Shaping a minibinder for a bacterial cytochrome

The target is a C-type cytochrome from a Gemmatimonadota bacterium, possibly just one domain of the protein.

Target sequence: MKRVACLSLVSALACANESPGPSPAETLALDTLRTAEAAYDPAAFDSISWENPAAANERGAVVFRFSCEKCHGPRGYGDGGFVSRGDTVRPPSFRESDWRFVEDHEGLRRHIFVGTADGMPHWGLEGLKPRDVDAVAHYLREGLRTTS

Starting minibinder: MTLDEYVALAKKYAKSSDIDGAEALYEQFKKEMSDEDKAEFERRLKADFADDKEYNAAEQMFDAMLEEQ

Backbone model:
């Protein structure tokens, strides 16, 4: 298990002993996650508008390519691979018919903003703007999933 | 703009998740840089990281612009 390696890699953010308490790296990862959760503001998305659905999807595709694709793979199967704390991790596929965000745009935006303690960056803390979070959420739900 | 300046801006935009800046940088890079410069740019973005697949924000952000499809 590696101690560094996600965007908190920032290592500056990231990371007790082998006994039952969390390690320093785990404590930092959990503290960073809590910071991202506290920073999430659903009202930040209220002023976002798109000229049409295609505009949101086009911007979302750009955001996906620059920020998401290396880990999630170009078609969203989770087959890009990445290392988190020394282990290769495969993100969940977006392409399953029961994907948890199929009908939950707000939940998807929050998930992207907040990230996880175990390898997905806290994109809101990394500076990804609400408009770009919204765009990539549209792309995942309405663009990427509909491609072959 | 020099290759050193492109690398520095790429790292800055990745650190702040500035997609607009990254797009502008990519368009300018395409005008000014040869395939050899592109390979060197990629090498410099990777320079501080082991060959394991640890996350590198700058490499992630510019990976699609540097790959051949």
């Amino acid at each position: 298990m590696k101690r560094v390696a996600c965007l908190s890699l920032v290592s500056a953010l990231a990371c007790a002993n082998e006994s039952p308490g969390p390690s320093p790296a785990e404590t930092l990862a959990l503290d960073t996650l809590r910071t991202a959760e506290a920073a999430y503001d659903p009202a930040a998305f209220d002023s976002i508008s798109w000229e049409n659905p295609a505009a949101a999807n086009e911007r979302g595709a750009v955001v996906f390519r620059f920020s998401c694709e290396k880990c999630h793979g170009p078609r969203g199967y989770g087959d890009g691979g990445f290392v988190s704390r020394g282990d290769t991790v495969r993100p969940p596929s977006f392409r399953e018919s029961d994907w948890r965000f199929v009908e939950d745009h707000e939940g998807l935006r929050r998930h992207i903003f907040v990230g996880t303690a175990d390898g997905m960056p806290h994109w809101g803390l990394e500076g990804l703007k609400p408009r770009d979070v919204d765009a990539v959420a549209h792309y995942l739900r309405e663009g990427l999933r509909t491609t072959s | 703009m020099t290759l050193d300046e492109y690398v520095a801006l790429a790292k800055k935009y990745a650190k702040s998740s500035d997609i607009d800046g990254a797009e502008a940088l990519y368009e300018q890079f395409k005008k000014e840089m040869s395939d050899e410069d592109k390979a060197e740019f990629e090498r410099r973005l990777k320079a501080d990281f082991a060959d394991d697949k640890e996350y590198n924000a700058a490499e992630q952000m510019f990976d699609a612009m540097l790959e051949e499809q």

Nothing here has been measured: every structure and every effect on binding is a computed prediction.

The first candidate swaps Met61→Thr in the binder's fourth helix, and computed binding goes down. The methionine lies against the target's Phe66, where its long, flexible side chain suits the face of an aromatic ring. Threonine is shorter, more polar and less at home in a helix, so it may cover the ring poorly, though this candidate has no reliable bound structure to confirm that. The starting design remains the template, the best design so far and the base for the next swap.

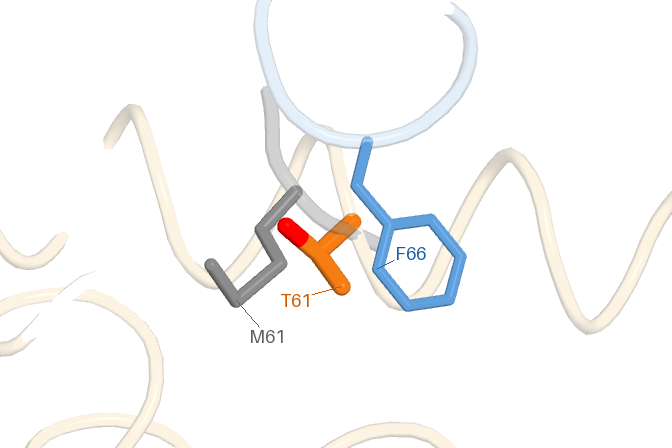
Met61→Thr beside the target's Phe66, with the old side chain in gray, the new one in orange and the target in blue. Here and below, any dashes link polar atoms that lie close in one sampled model; the text counts only contacts that most of the models share.

With Glu59→Lys, also in the fourth helix, computed binding falls. The binder's glutamate forms a salt bridge with the target's Lys70. The swapped design cannot be placed on the target with confidence, but the likely trouble is that an attraction has become a meeting of positive charges. The template keeps its glutamate.

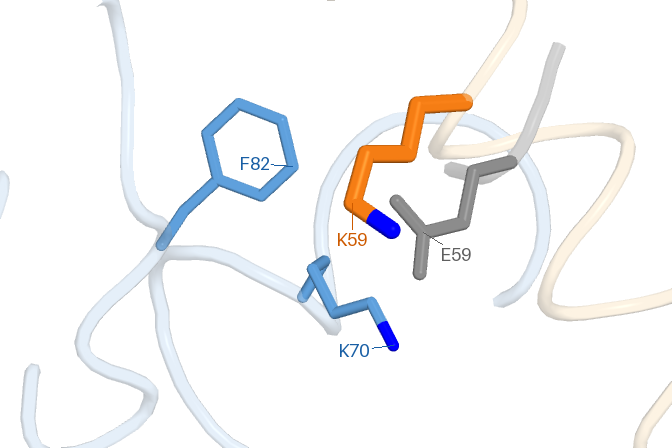
Glu59→Lys with the target's Lys70 and Phe82.

Next door, Gln60→Ser raises computed binding. The glutamine rests against the target's Ser67 and Lys70. Serine stays in touch with Lys70 and makes a hydrogen bond to the backbone of the target's Phe66. Elsewhere, the binder's Ala57 meets the target's Trp123, and the binder's Ile19 trades the target's Arg59 for Val63. A small hydroxyl side chain plausibly lets the helix settle close while satisfying an exposed backbone group. Ser60 joins the template.

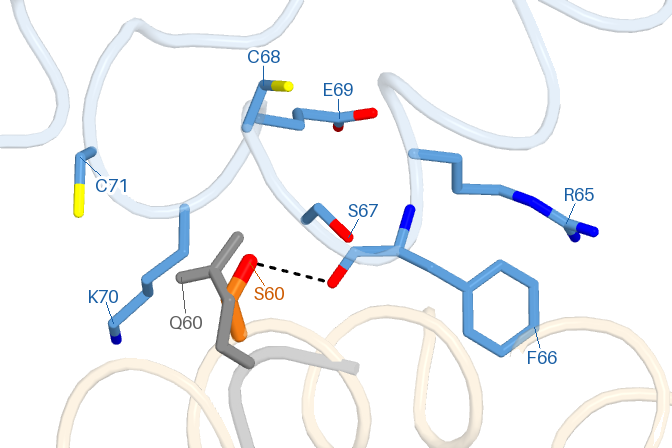
Gln60→Ser beside the target's stretch from Arg65 to Cys71.

Ser17→Ala, in the loop after the binder's first helix, sends computed binding down. The serine lies along the target's Gly127 and Leu128 and holds the backbone of its Glu126, using both main chain and side chain. Alanine lacks the hydroxyl for that side-chain hydrogen bond. Its bound position is uncertain, but the loss suggests that this small polar group helps anchor the loop. Serine stays.

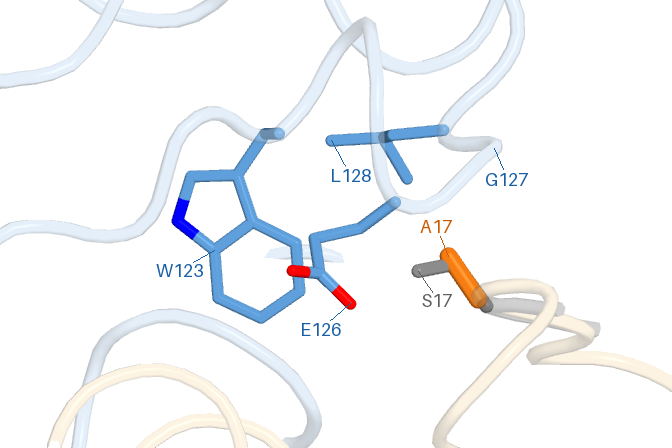
Ser17→Ala near the target's Trp123, Glu126, Gly127 and Leu128.

Computed binding drops with Ser60→Asn. The serine's hydrogen bond to the target's Phe66 backbone and its contact with Lys70 give way to a complex the prediction cannot settle. Asparagine can donate hydrogen bonds too, but its amide is bulkier and points them differently. Since glutamine also trails serine here, the site seems to prefer a compact donor, and the template keeps one.

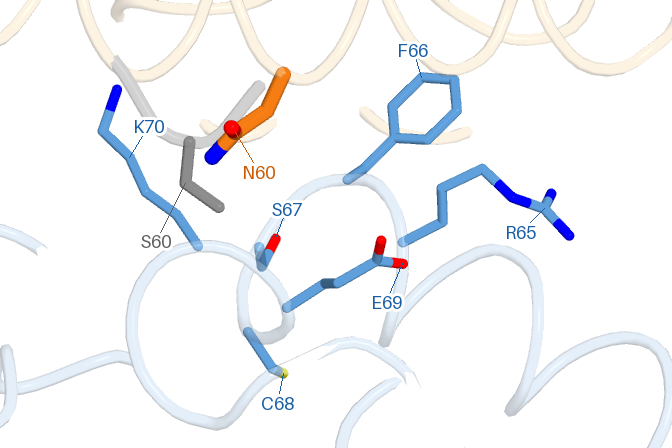
Ser60→Asn beside the target's stretch from Arg65 to Lys70.

The candidate Lys53→Phe, in the loop leading into the fourth helix, lowers computed binding. The lysine has no lasting contact with the target, and the phenylalanine only grazes the target's Ser84. The contacts do not explain the decline, although a greasy ring with nowhere to bury itself is generally a poor trade for a soluble side chain. The swap is dropped.

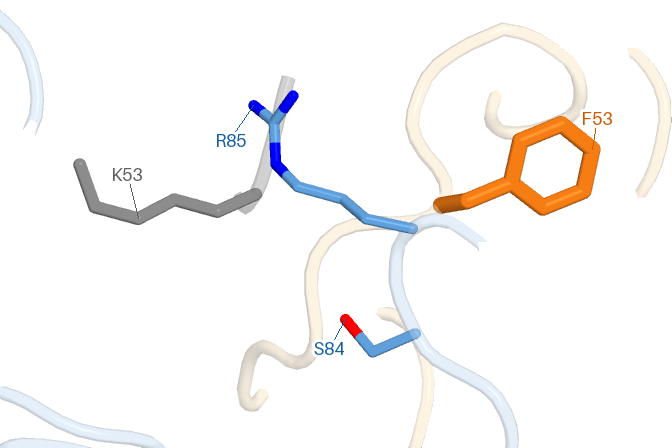
Lys53→Phe near the target's Ser84 and Arg85, with the old binder laid onto the new pose.

Under Asp20→Glu + Glu23→Trp + Ser60→Arg, computed binding goes down sharply. In the template's second helix, Asp20 pairs with the target's Arg59, while Glu23 pairs with its Arg65 and touches its Phe66. The swaps lengthen one acid, replace the other with a large neutral ring, and put a long positive side chain where Ser60 sits beside the target's Lys70. Any of these could hurt, and with no trustworthy bound structure the blame cannot be divided. None is kept.

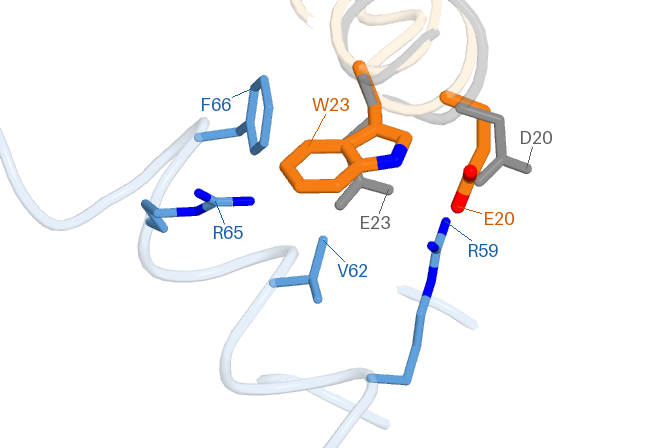
Glu23→Trp and Asp20→Glu with the target's Arg59, Val62, Arg65 and Phe66, the candidate laid onto the template's pose.

Asn56→Met, early in the fourth helix, takes computed binding down. The asparagine hydrogen-bonds to the backbone of the target's Val83, on a strand. Methionine cannot make that bond and merely brushes the target's Phe82, Ser84 and Gly119. Such glancing contact apparently does not repay the loss of a well-aimed polar one, so Asn56 remains.

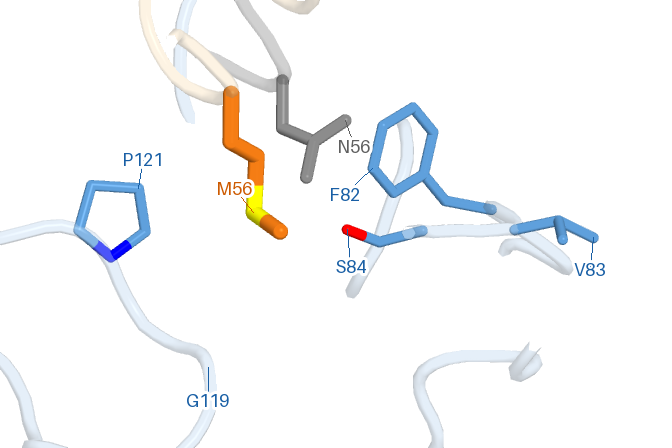
Asn56→Met among the target's Phe82, Val83, Ser84, Gly119 and Pro121.

At the end of the first helix, Ser16→Ala reduces computed binding. This serine only skims the target's Glu126 and Gly127, and the alanine version has no dependable placement. So faint a contact offers little explanation. The serine might help shape the binder's adjoining loop, but that is a guess. The template is unchanged.

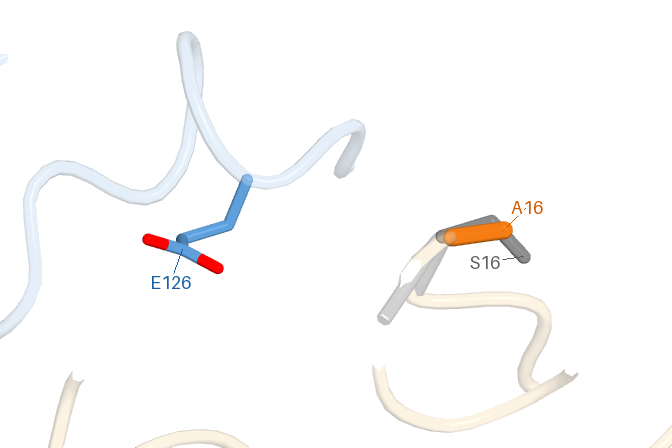
Ser16→Ala near the target's Glu126.

Computed binding falls steeply with Met61→Leu. The methionine's contact with the target's Phe66 is replaced by an unresolved complex. Leucine is hydrophobic and comfortable in helices, so those qualities alone are evidently not enough. Its forked tip may fit the space beside the ring badly, though no reliable structure shows this. Met61 stays.

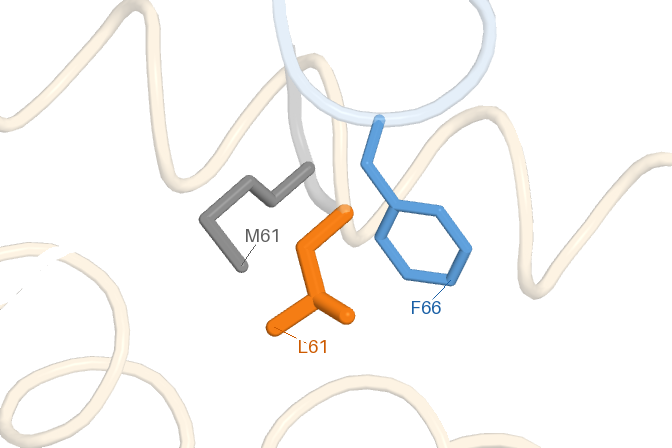
Met61→Leu beside the target's Phe66, with the candidate laid onto the template's pose.

The combination Lys53→Pro + Asp63→His + Ala64→Gly lifts computed binding. Position 53 has no steady hold on the target before or after. In the fourth helix, His63 still leans on the target's Lys70 but gives up the aspartate's salt bridge to it. Where Ala64 sits against the target's Arg65 and Phe66, glycine only lightly meets Arg65 and Glu69.

The binder also shifts. Its Ile19 picks up the target's Arg59 and Leu128, and its Glu23 reaches the target's Val62. Its Ala57 leaves the target's Trp123, and its Ser60 loses the bond to the target's Phe66. Proline may stiffen the loop and glycine may make room for the new seating, but the contacts give no clear reason for the gain and no single swap can take credit. All three enter the template.

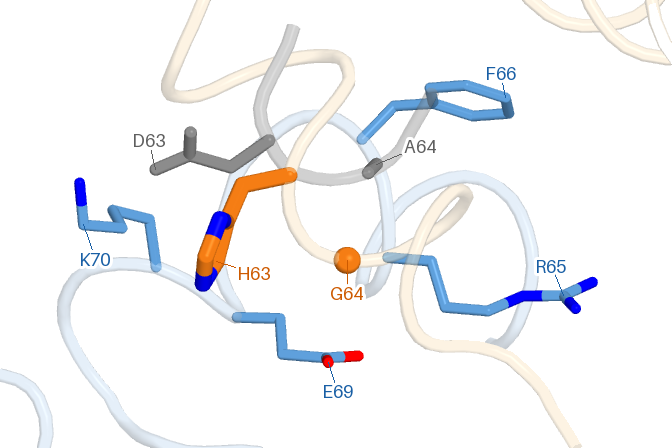
Ala64→Gly and Asp63→His with the target's Arg65, Phe66, Glu69 and Lys70.

With Glu23→Met, computed binding goes down. In this template the glutamate touches the target's Val62 and Phe66 and forms a salt bridge with its Arg59. Methionine preserves the nonpolar contacts and loses only the bridge, which points to charge as the valuable feature on this arginine-lined helix of the target. Glu23 is retained.

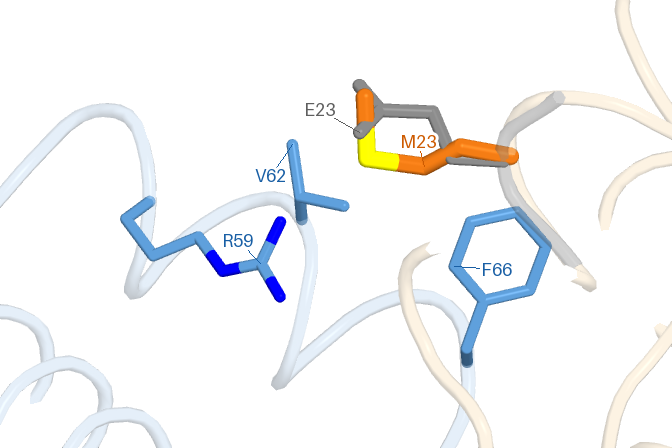
Glu23→Met with the target's Arg59, Val62 and Phe66.

Computed binding goes up with Glu59→Asp. The shorter acid keeps the salt bridge to the target's Lys70 and now also nestles against that side chain. The binder shifts again: its Ser17 gains a main-chain hydrogen bond with the target's Glu126, and its Glu23 pairs with the target's Arg65. The contacts that Ile19 and Glu23 picked up in the previous shift are lost, and the binder's Glu54 comes near the like-charged Glu126 of the target. On balance, the same charge on a shorter tether seems to seat the binder better. Asp59 goes into the template.

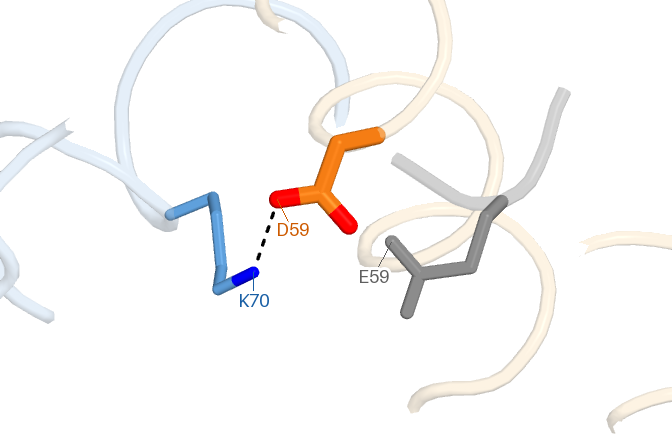
Glu59→Asp with the target's Lys70, the old binder laid onto the new pose.

His63→Asn brings a large drop in computed binding. The histidine now hydrogen-bonds to the target's Glu69 while lying against its Lys70, and asparagine keeps only the Lys70 contact. The binder's Ile19 trades the target's Val63 for Leu128, its Glu23 loses the target's Arg65, and its Met61 loses the target's Trp123. The ring probably has a reach and geometry that the shorter amide lacks, and it may steady the wider interface. His63 stays.

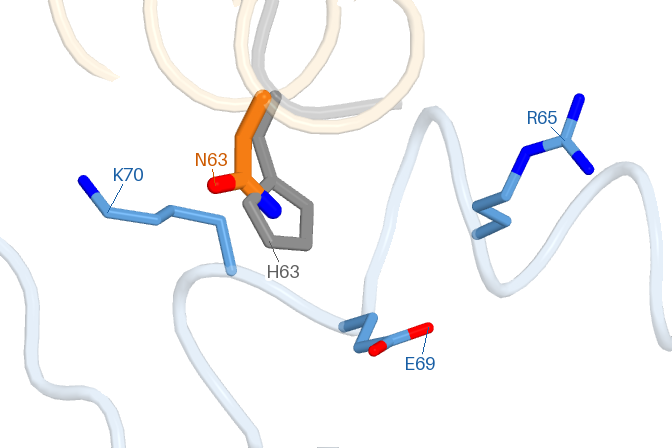
His63→Asn with the target's Arg65, Glu69 and Lys70.

Met61→Ile leaves computed binding about level. Both residues touch the target's Phe66 and Trp123 and share a main-chain hydrogen bond with Phe66. The binder's Ala22 loses the target's Phe66 and its Asn56 loses the bond to the target's Val83, while its Glu54 moves clear of the target's Glu126, perhaps in compensation. Isoleucine is branched too, so branching alone cannot explain the threonine and leucine results. Exact shape may matter, and those swaps were made on earlier templates. Methionine is kept.

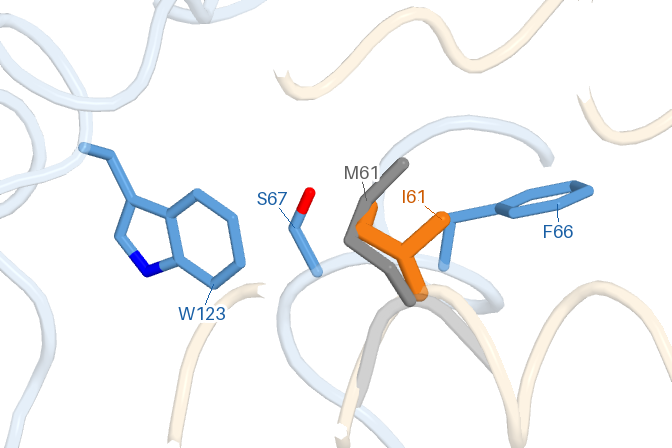
Met61→Ile with the target's Phe66, Ser67 and Trp123.

For Ser17→Arg + Glu23→Tyr + Asn56→Leu, computed binding plunges. Arg17 lies against the target's Glu126 and Gly127 without the serine's hydrogen bonds. Tyr23 touches the target's Val62 and Phe66 but cannot replace the salt bridge to Arg65. Leu56 meets the target's Phe82, giving up Pro121 and the bonds to the Val83 and Gly119 backbone. The binder's Ser60 also loses its bond to the target's Phe66, and a few new contacts elsewhere do not make up the difference. The swaps cannot be separated, but each trades a specific polar interaction for simple packing, and none is kept.

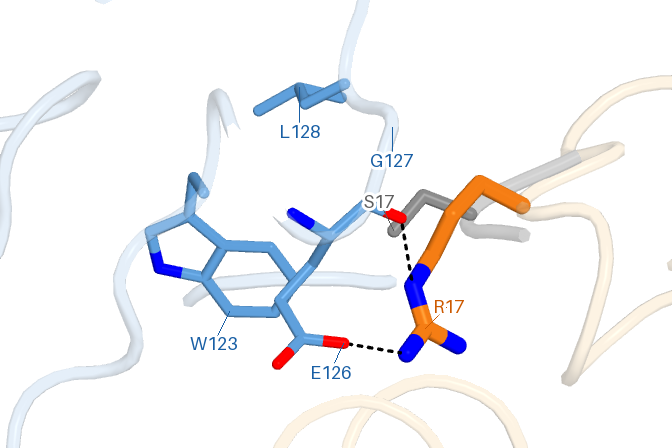
Ser17→Arg near the target's Trp123, Glu126, Gly127 and Leu128.

The best design overall carries Lys53→Pro + Glu59→Asp + Gln60→Ser + Asp63→His + Ala64→Gly. Its computed binding is far above that of the starting design, and its interface is predicted with confidence.

Final minibinder: MTLDEYVALAKKYAKSSDIDGAEALYEQFKKEMSDEDKAEFERRLKADFADDPEYNAADSMFHGMLEEQ

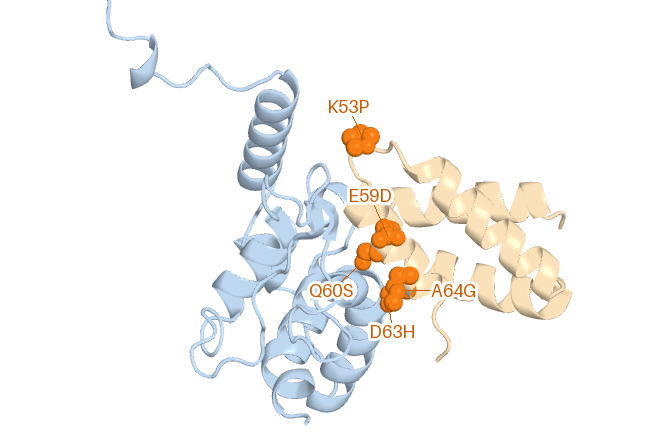
The whole final complex, with the target in pale blue, the binder in pale orange and the side chains that differ from the start as orange spheres.

For this target, the predictions favor a small nonpolar core surrounded by precisely placed polar groups. The binder's Ile19, Ala22 and Met61 cover the target's Phe66, and its Ala57 and Met61 meet the target's Trp123. Position 61 suits methionine, with isoleucine a comparable option. Acids at binder positions 20, 23 and 59 answer the target's Arg59, Arg65 and Lys70, with aspartate preferred at 59. Serines at 17 and 60 and asparagine at 56 bond to the target's backbone, and histidine at 63 reaches the target's Glu69. Pro53 and Gly64 accompany these, with their separate value untested.

The predictions argue against a positive charge facing the target's Lys70, an amide at binder position 60 or 63, leucine or threonine at 61, alanine at 16 or 17, and phenylalanine at 53. Above all, they disfavor giving up a well-placed hydrogen bond or salt bridge just to add hydrophobic bulk.